Substitutions in a minibinder against a Glossina cystatin domain-containing protein

The target is a cystatin domain-containing protein from Glossina: MLFCKLCVLTILTFASGLEATVDRSGDVTEIENLNEVTKVLENSLSKLAAGEGPKYKLSKLHSAMEGRGVYGKAYYIDADLIDESGKTKICSLSTWSTYDSNEIKITFRCDGEQKLVRKHSL

The starting minibinder is: NKELIKILGVIGDIAYKIVKESGNEEVKEIIISILERILEIAKELEKKGEDMKLVIKILYMILDMLDD

The two are predicted to dock like this:
């Protein structure tokens, strides 16, 4: 068990060896207060519904992580969504936006479905 | 496992920097392939009883960040 965890860590360290690690890069935290993330997600879902789709609504937000990097900010969200037909979807979502763009990319991974990538303007 | 989470976040920033600054699809494909292999290893470890849930979530965040 310990050896396997060390193997994963060693592989990750080797893959990043071209650039020196700095203290200020990469900050990934679990979000305890989900209220702000819920508002962010509902806004994104609303914008997609008004645009190219999909037309999903948030049923329940279970958990979220935030990643703050040098180039941008990401969320990873576990949530239940409701589609147009009223069917509940169990999904994992990731969002990505760079600090220098006015665009958010959202990736949906819902159980039993193919990955779906969408973008919308801030 | 705070140390592993921190290392993964750093890897994500470095991977994004390399892909963005190179502008080279071959470099991007190589980095994605490495990350996908690491993701597969993490999933295998989870099947064997290791607690890899956060590692897997972070790897998906990084891969999605790199995806066009």

Every structure here is predicted, and every verdict on binding is computed from those structures rather than measured.

Carrying L45V/D68Q, the modelled complex appears far less stable than with the starting design, which remains the current lead. Binder L45, in helix 2, has no steady partner, and the terminal D68 only grazes target K105 and K119. The variant cannot be placed reliably on the target, and these sparse contacts do not explain the loss.

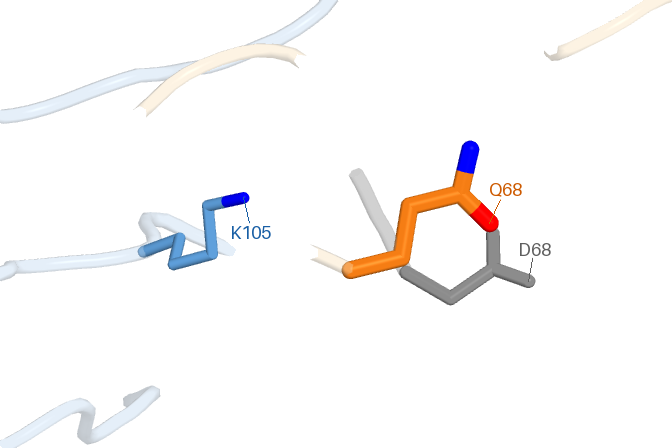
Binder D68Q is shown with target K105, with the old side chain gray, the new one orange and the target blue. Each close-up shows one of several predicted models, with close polar atoms joined by dashes; the text follows the consensus of the predictions, so the two can differ.

Relative to the current lead, D13F/K20R makes the predicted interaction stronger. In helix 1, binder D13 hydrogen-bonds to the backbone of target G26 and V70, whereas F13 lies against target V28, G67, R68, G69 and W96. Glycines leave backbone exposed, which may give the flat ring a good seat. Binder K20 has no steady contact, but R20 rests on target Y71 and forms a salt bridge with target D100. Binder E21 also gains a hydrogen bond to that tyrosine, and binder M61 reaches target V28. Either substitution could drive the gain, and both are carried forward.

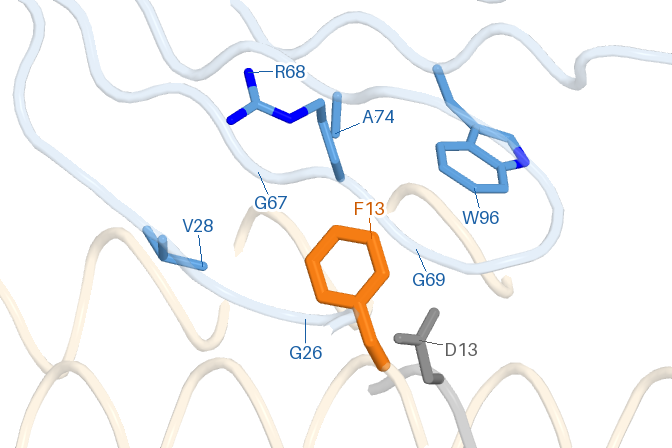
Binder D13F is shown with target V28, G67, R68, G69 and W96.

With I7L/M61W present, the binder's hold is expected to loosen sharply. Binder I7 skims target L12, while L7 meets target L9 and T13. In helix 3, W61 keeps the methionine's partners, target V28, A74 and Y76, and adds target M65, G67 and Y75. However, binder L54, K57 and I58 each lose a contact, suggesting that the bulky indole displaces their end of the helix.

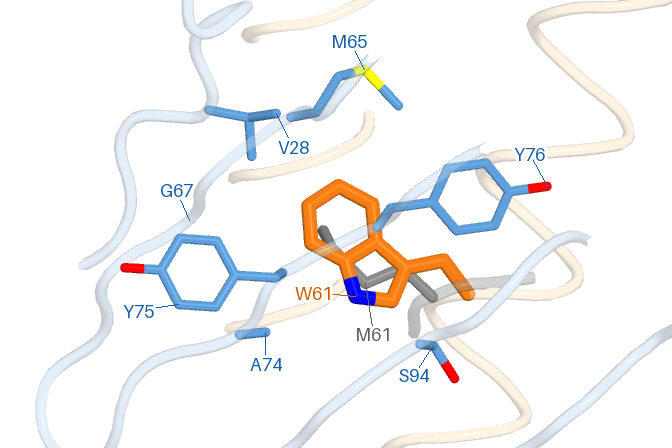
Binder M61W is shown with target V28, M65, A74 and Y76.

The I11L/Y60E variant is predicted to leave the binder about as able to bind, and is not kept. Binder position 11 trades target L12 for L9. Binder Y60 lies against target Y76 and R109, while E60 hydrogen-bonds to the former and forms a salt bridge with the latter. These polar bonds may offset the missing ring and the contacts lost at binder L54 and M65.

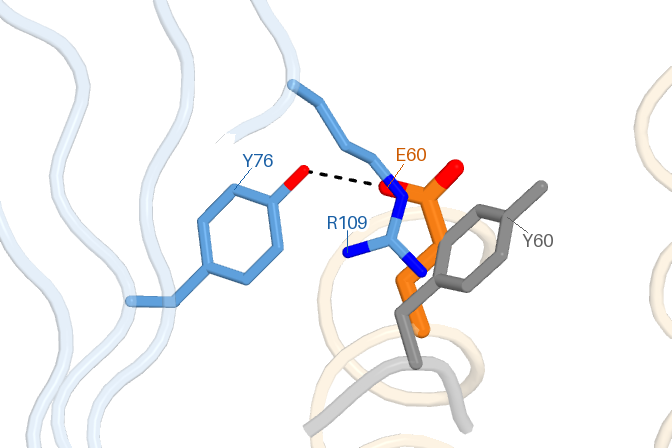
Binder Y60E is shown with target Y76 and R109.

Carrying I14V/R20M, the modelled complex appears less stable than the current lead. Binder position 14 stays peripheral, brushing target S25 instead of V22. Binder M20 still touches target Y71 but has no charge to pair with target D100, so the lost salt bridge is the likelier cause.

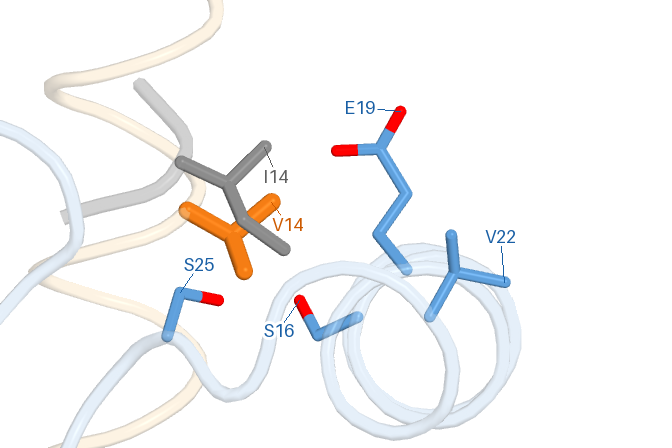
Binder I14V is shown with target V22 and S25.

Relative to the current lead, E21I/L66V makes the predicted interaction much weaker. No dependable binding arrangement emerges. Isoleucine cannot reproduce the side-chain hydrogen bond from binder E21 to target Y71, while binder L66 has no steady target contact and might instead support helix 3. The two effects cannot be separated.

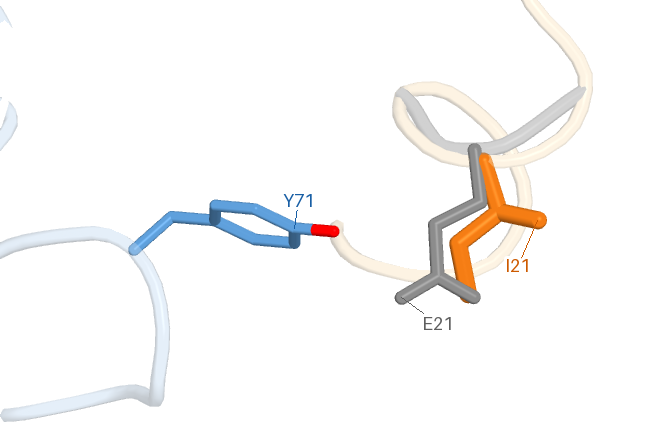
Binder E21I is shown with target Y71, with the variant laid onto the current lead's pose.

With E21A/D64N present, the binder's hold is expected to loosen greatly. Its placement is again uncertain. In the current lead, binder D64 hydrogen-bonds to target S94, touches target T107 and forms a salt bridge with target R109. Asparagine removes that charge, and alanine removes the group bonding to target Y71, so both may contribute.

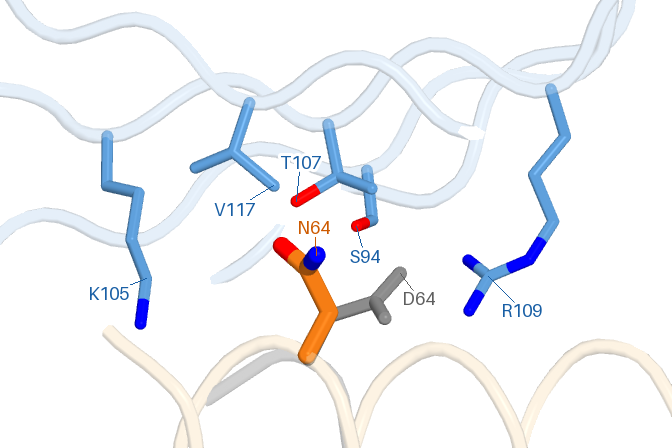
Binder D64N is shown with target S94, K105, T107 and R109, with the variant laid onto the current lead's pose.

The D64L/D68P variant is predicted to leave the binder far less able to bind. It docks differently, with binder L64 against target G67 and W96, and binder P68 also on that tryptophan. Leucine cannot make the aspartate's polar bonds to target S94 and R109, which may help set the binder's position.

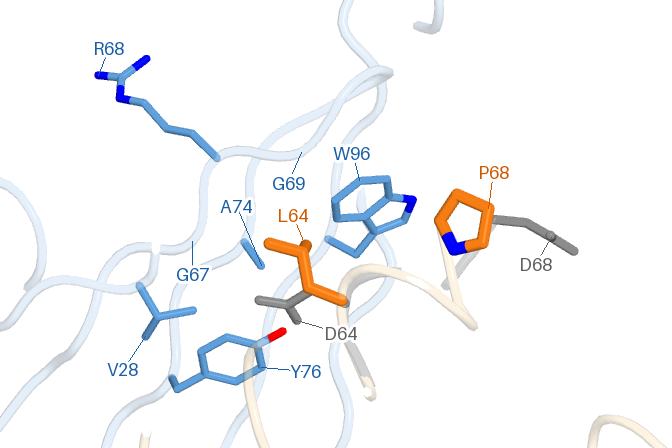
Binder D64L/D68P is shown with target G67 and W96, with the old binder laid onto the new pose.

Carrying F13N/I38K, the modelled complex appears much less stable than the current lead. Binder N13 hydrogen-bonds to the backbone of target V70 but gives up the ring's broad packing, and the binder shifts. Binder I38 only grazes target I11, and K38 finds no steady partner, which makes the missing ring the more evident explanation.

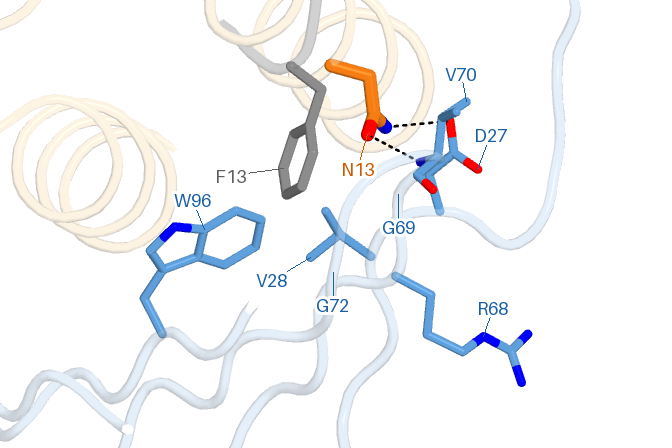
Binder F13N is shown with target V28, G69, V70 and W96.

Relative to the current lead, L45M/E50D makes the predicted interaction neither clearly stronger nor weaker, and is set aside. Binder L45 brushes target M1 and C4, and binder E50 brushes target M1. Neither replacement keeps a steady contact, suggesting that these glancing touches contribute little.

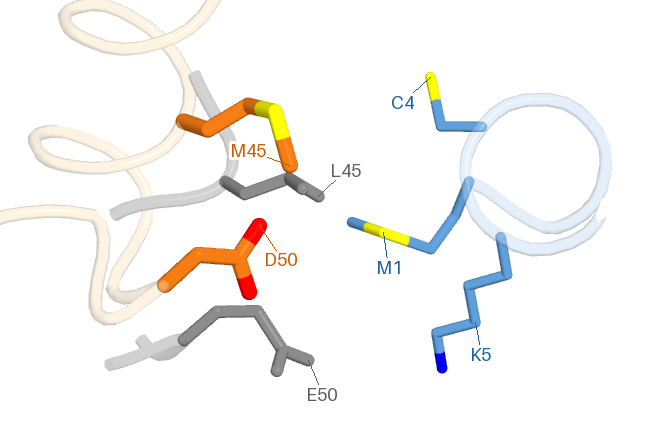
Binder L45M/E50D is shown with target M1, C4 and K5.

With F13D/D67E present, the binder's hold is expected to loosen. Binder E67 preserves the aspartate's backbone hydrogen bond to target K105 and salt bridge with target K115. Binder D13 contacts target G69 and V70 but loses target V28 and W96, and the binder shifts. This again points to the phenylalanine.

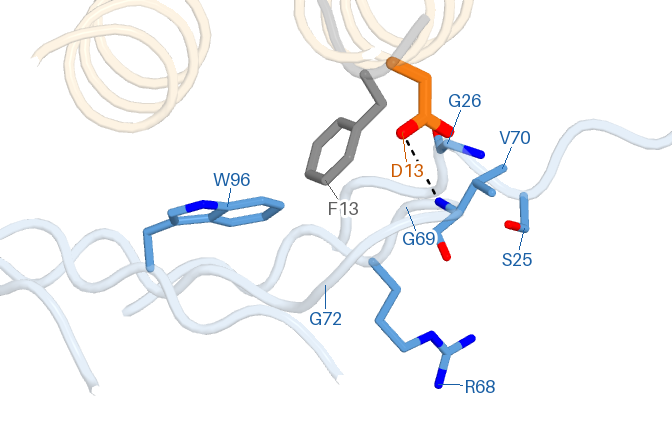
Binder F13D is shown with target G69, V70 and W96.

The Y60A/M65E variant is predicted to leave the binder much less able to bind. With no trustworthy placement, only the old contacts offer clues. Alanine strips away the ring that covers target Y76 and R109. Binder M65 sits against target A74 and W96, a nonpolar patch where burying a glutamate would probably be costly.

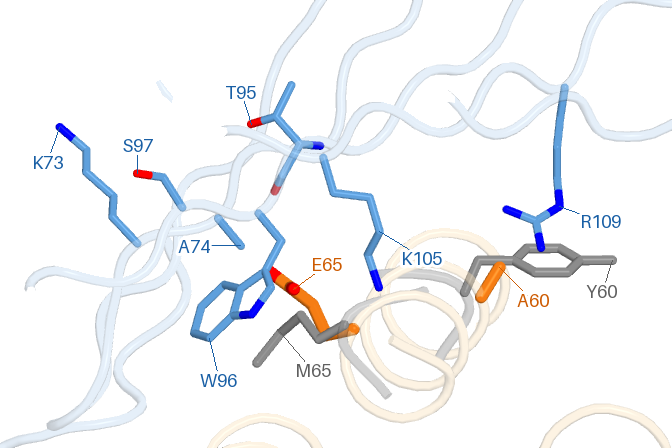
Binder Y60A/M65E is shown with target A74, W96 and R109, with the variant laid onto the current lead's pose.

Carrying I11M/F13N, the modelled complex appears far less stable than the current lead. Binder M11 touches target L12 just as isoleucine does, while binder N13 engages only target V70. A backbone hydrogen bond from a small polar residue again seems a poor exchange for aromatic packing.

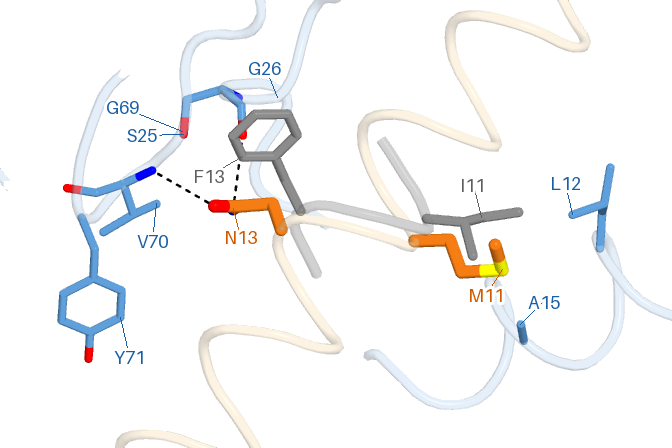
Binder I11M/F13N is shown with target L12, G69 and V70.

Relative to the current lead, I7A/K17V leaves the predicted interaction about as strong, and is not adopted. Binder A7 loses a faint touch on target L12. Binder K17 lies along target V70 and Y71, whereas V17 keeps only the tyrosine, and binder E21 stops packing against it. Both substituted positions appear to tolerate a smaller side chain.

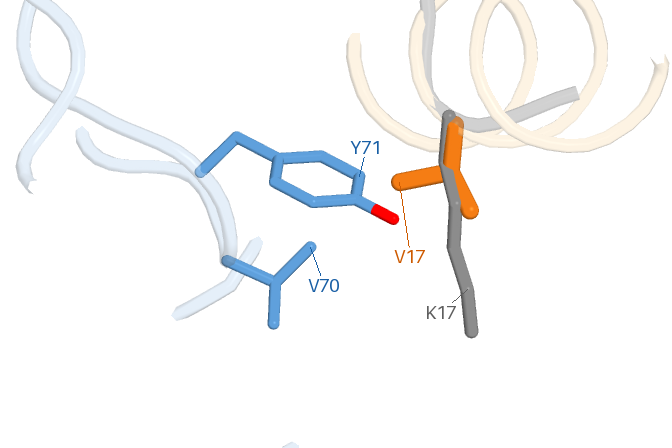
Binder K17V is shown with target V70 and Y71.

With L45P/M61F present, the binder's hold is expected to loosen severely. Binder F61 retains target A74 but loses V28 and Y76, and binder L54, I58 and Y60 also lose contacts. A rigid ring may fit here less well than flexible methionine. Binder P45 has no steady target contact, but proline could disrupt helix 2, so the cause remains open.

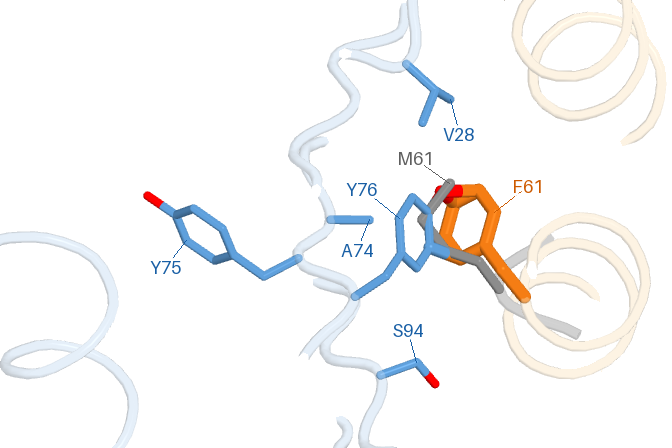
Binder M61F is shown with target V28, A74 and Y76.

The V10I/F13D variant is predicted to leave the binder less able to bind. Binder V10 rests on target E19, while I10 merely skims target G26. Binder D13 reaches target G69 and the backbone of V70, covering less surface than the ring, which is consistent with the other replacements of F13.

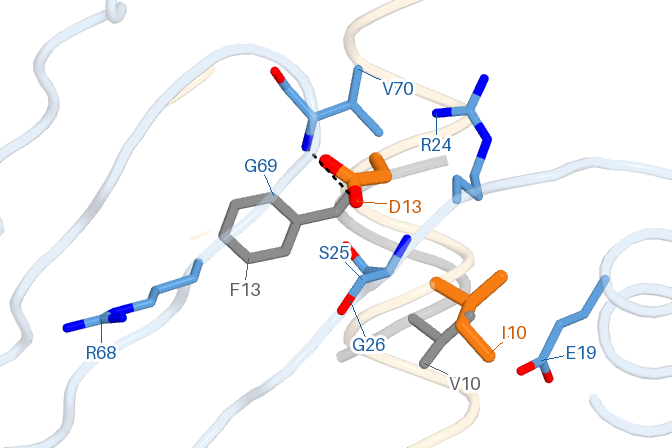
Binder V10I/F13D is shown with target E19, G26, G69 and V70.

Carrying I14K/L54N, the modelled complex appears more stable, and this variant becomes the current lead. Binder I14 grazes target V22, whereas K14 grazes target E19 and S25, perhaps gaining some attraction to the glutamate without a salt bridge. In helix 3, binder position 54 moves from target E30 to target M65. Binder M61 also exchanges target V28 for that methionine, and binder F13 adds target S25. These modest rearrangements do not reveal which substitution helps.

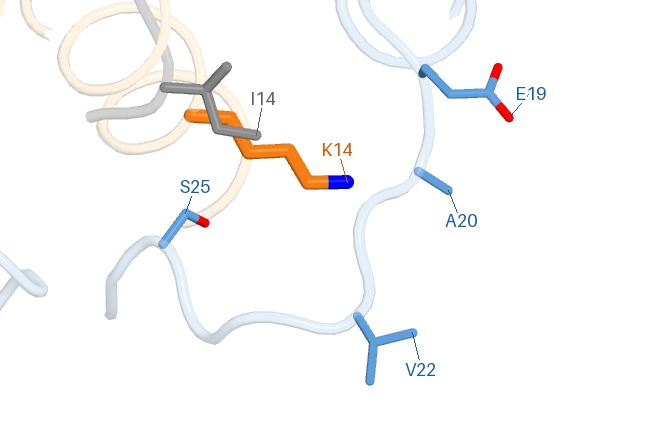
Binder I14K is shown with target E19, V22 and S25.

Relative to the current lead, V10I/Y16V makes the predicted interaction weaker. The backbone hydrogen bond at binder position 10 moves from target S25 to G26. Binder Y16 spans target Y71 and W96, but V16 reaches only the tryptophan. Lost aromatic packing is a plausible cause, although V10I, present in another weakened variant, may share responsibility.

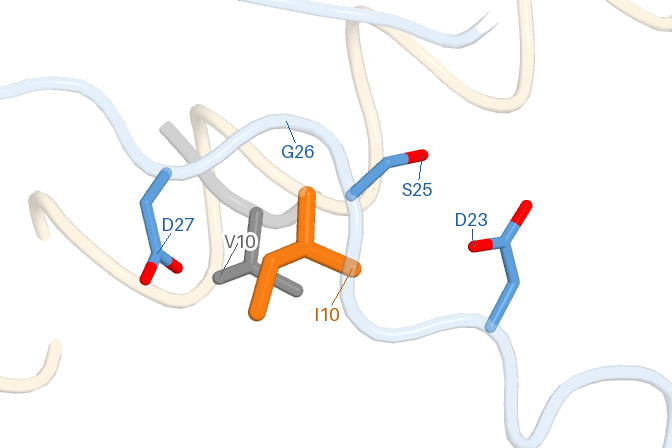
Binder V10I is shown with target S25 and G26.

With I58V/Y60E present, the binder's grip is expected to stay about the same, and the current lead is retained. Binder V58 keeps the isoleucine's contacts with target V28 and M65. Binder E60 again bonds to target Y76 and R109, while other contacts are both gained and lost. Glutamate thus seems a workable alternative to tyrosine here.

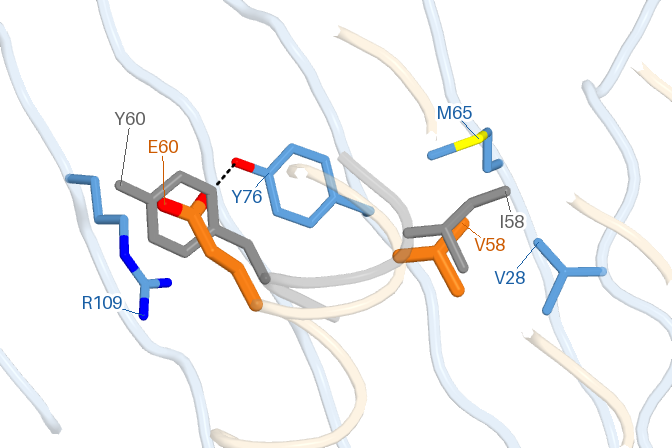
Binder I58V/Y60E is shown with target V28, M65, Y76 and R109.

The best design overall carries D13F/I14K/K20R/L54N, has a confidently modelled interface and is predicted to bind far better than the start: NKELIKILGVIGFKAYKIVRESGNEEVKEIIISILERILEIAKELEKKGEDMKNVIKILYMILDMLDD

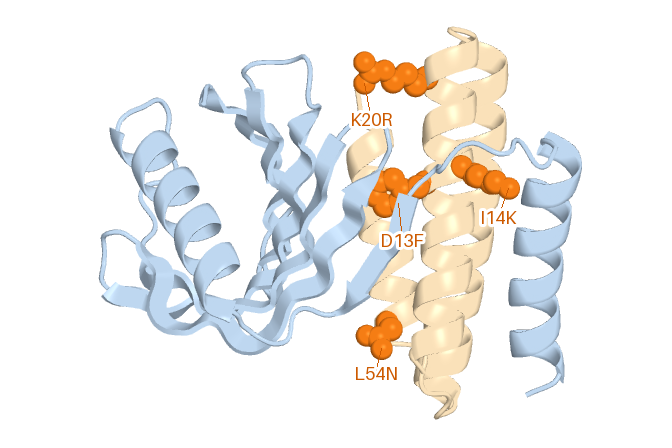
The final complex is shown with the target pale blue, the binder pale orange and the D13F/I14K/K20R/L54N side chains as orange spheres.

The predictions favor a binder that engages this target through helices 1 and 3, although paired substitutions make each residue's role an inference. In helix 1, the best-supported choice is phenylalanine at 13, against target V28, G67 to G69 and W96. Binder Y16, R20 and E21 supply an aromatic ring, a positive charge and a hydrogen-bond acceptor around target Y71 and D100. Lysine at binder position 14 is favored together with asparagine at 54.

In helix 3, the predictions favor flexible, nonpolar methionines at binder positions 61 and 65, and an aspartate at 64 facing target S94 and R109. Binder position 60 accepts tyrosine or glutamate, and positions 7, 17 and 58 allow smaller side chains. The variants predicted to bind worse caution against small polar residues at binder position 13, aromatic rings at 61, removing the charges at 20, 21 or 64, alanine at 60 with glutamate at 65, and poor helix formers at 45.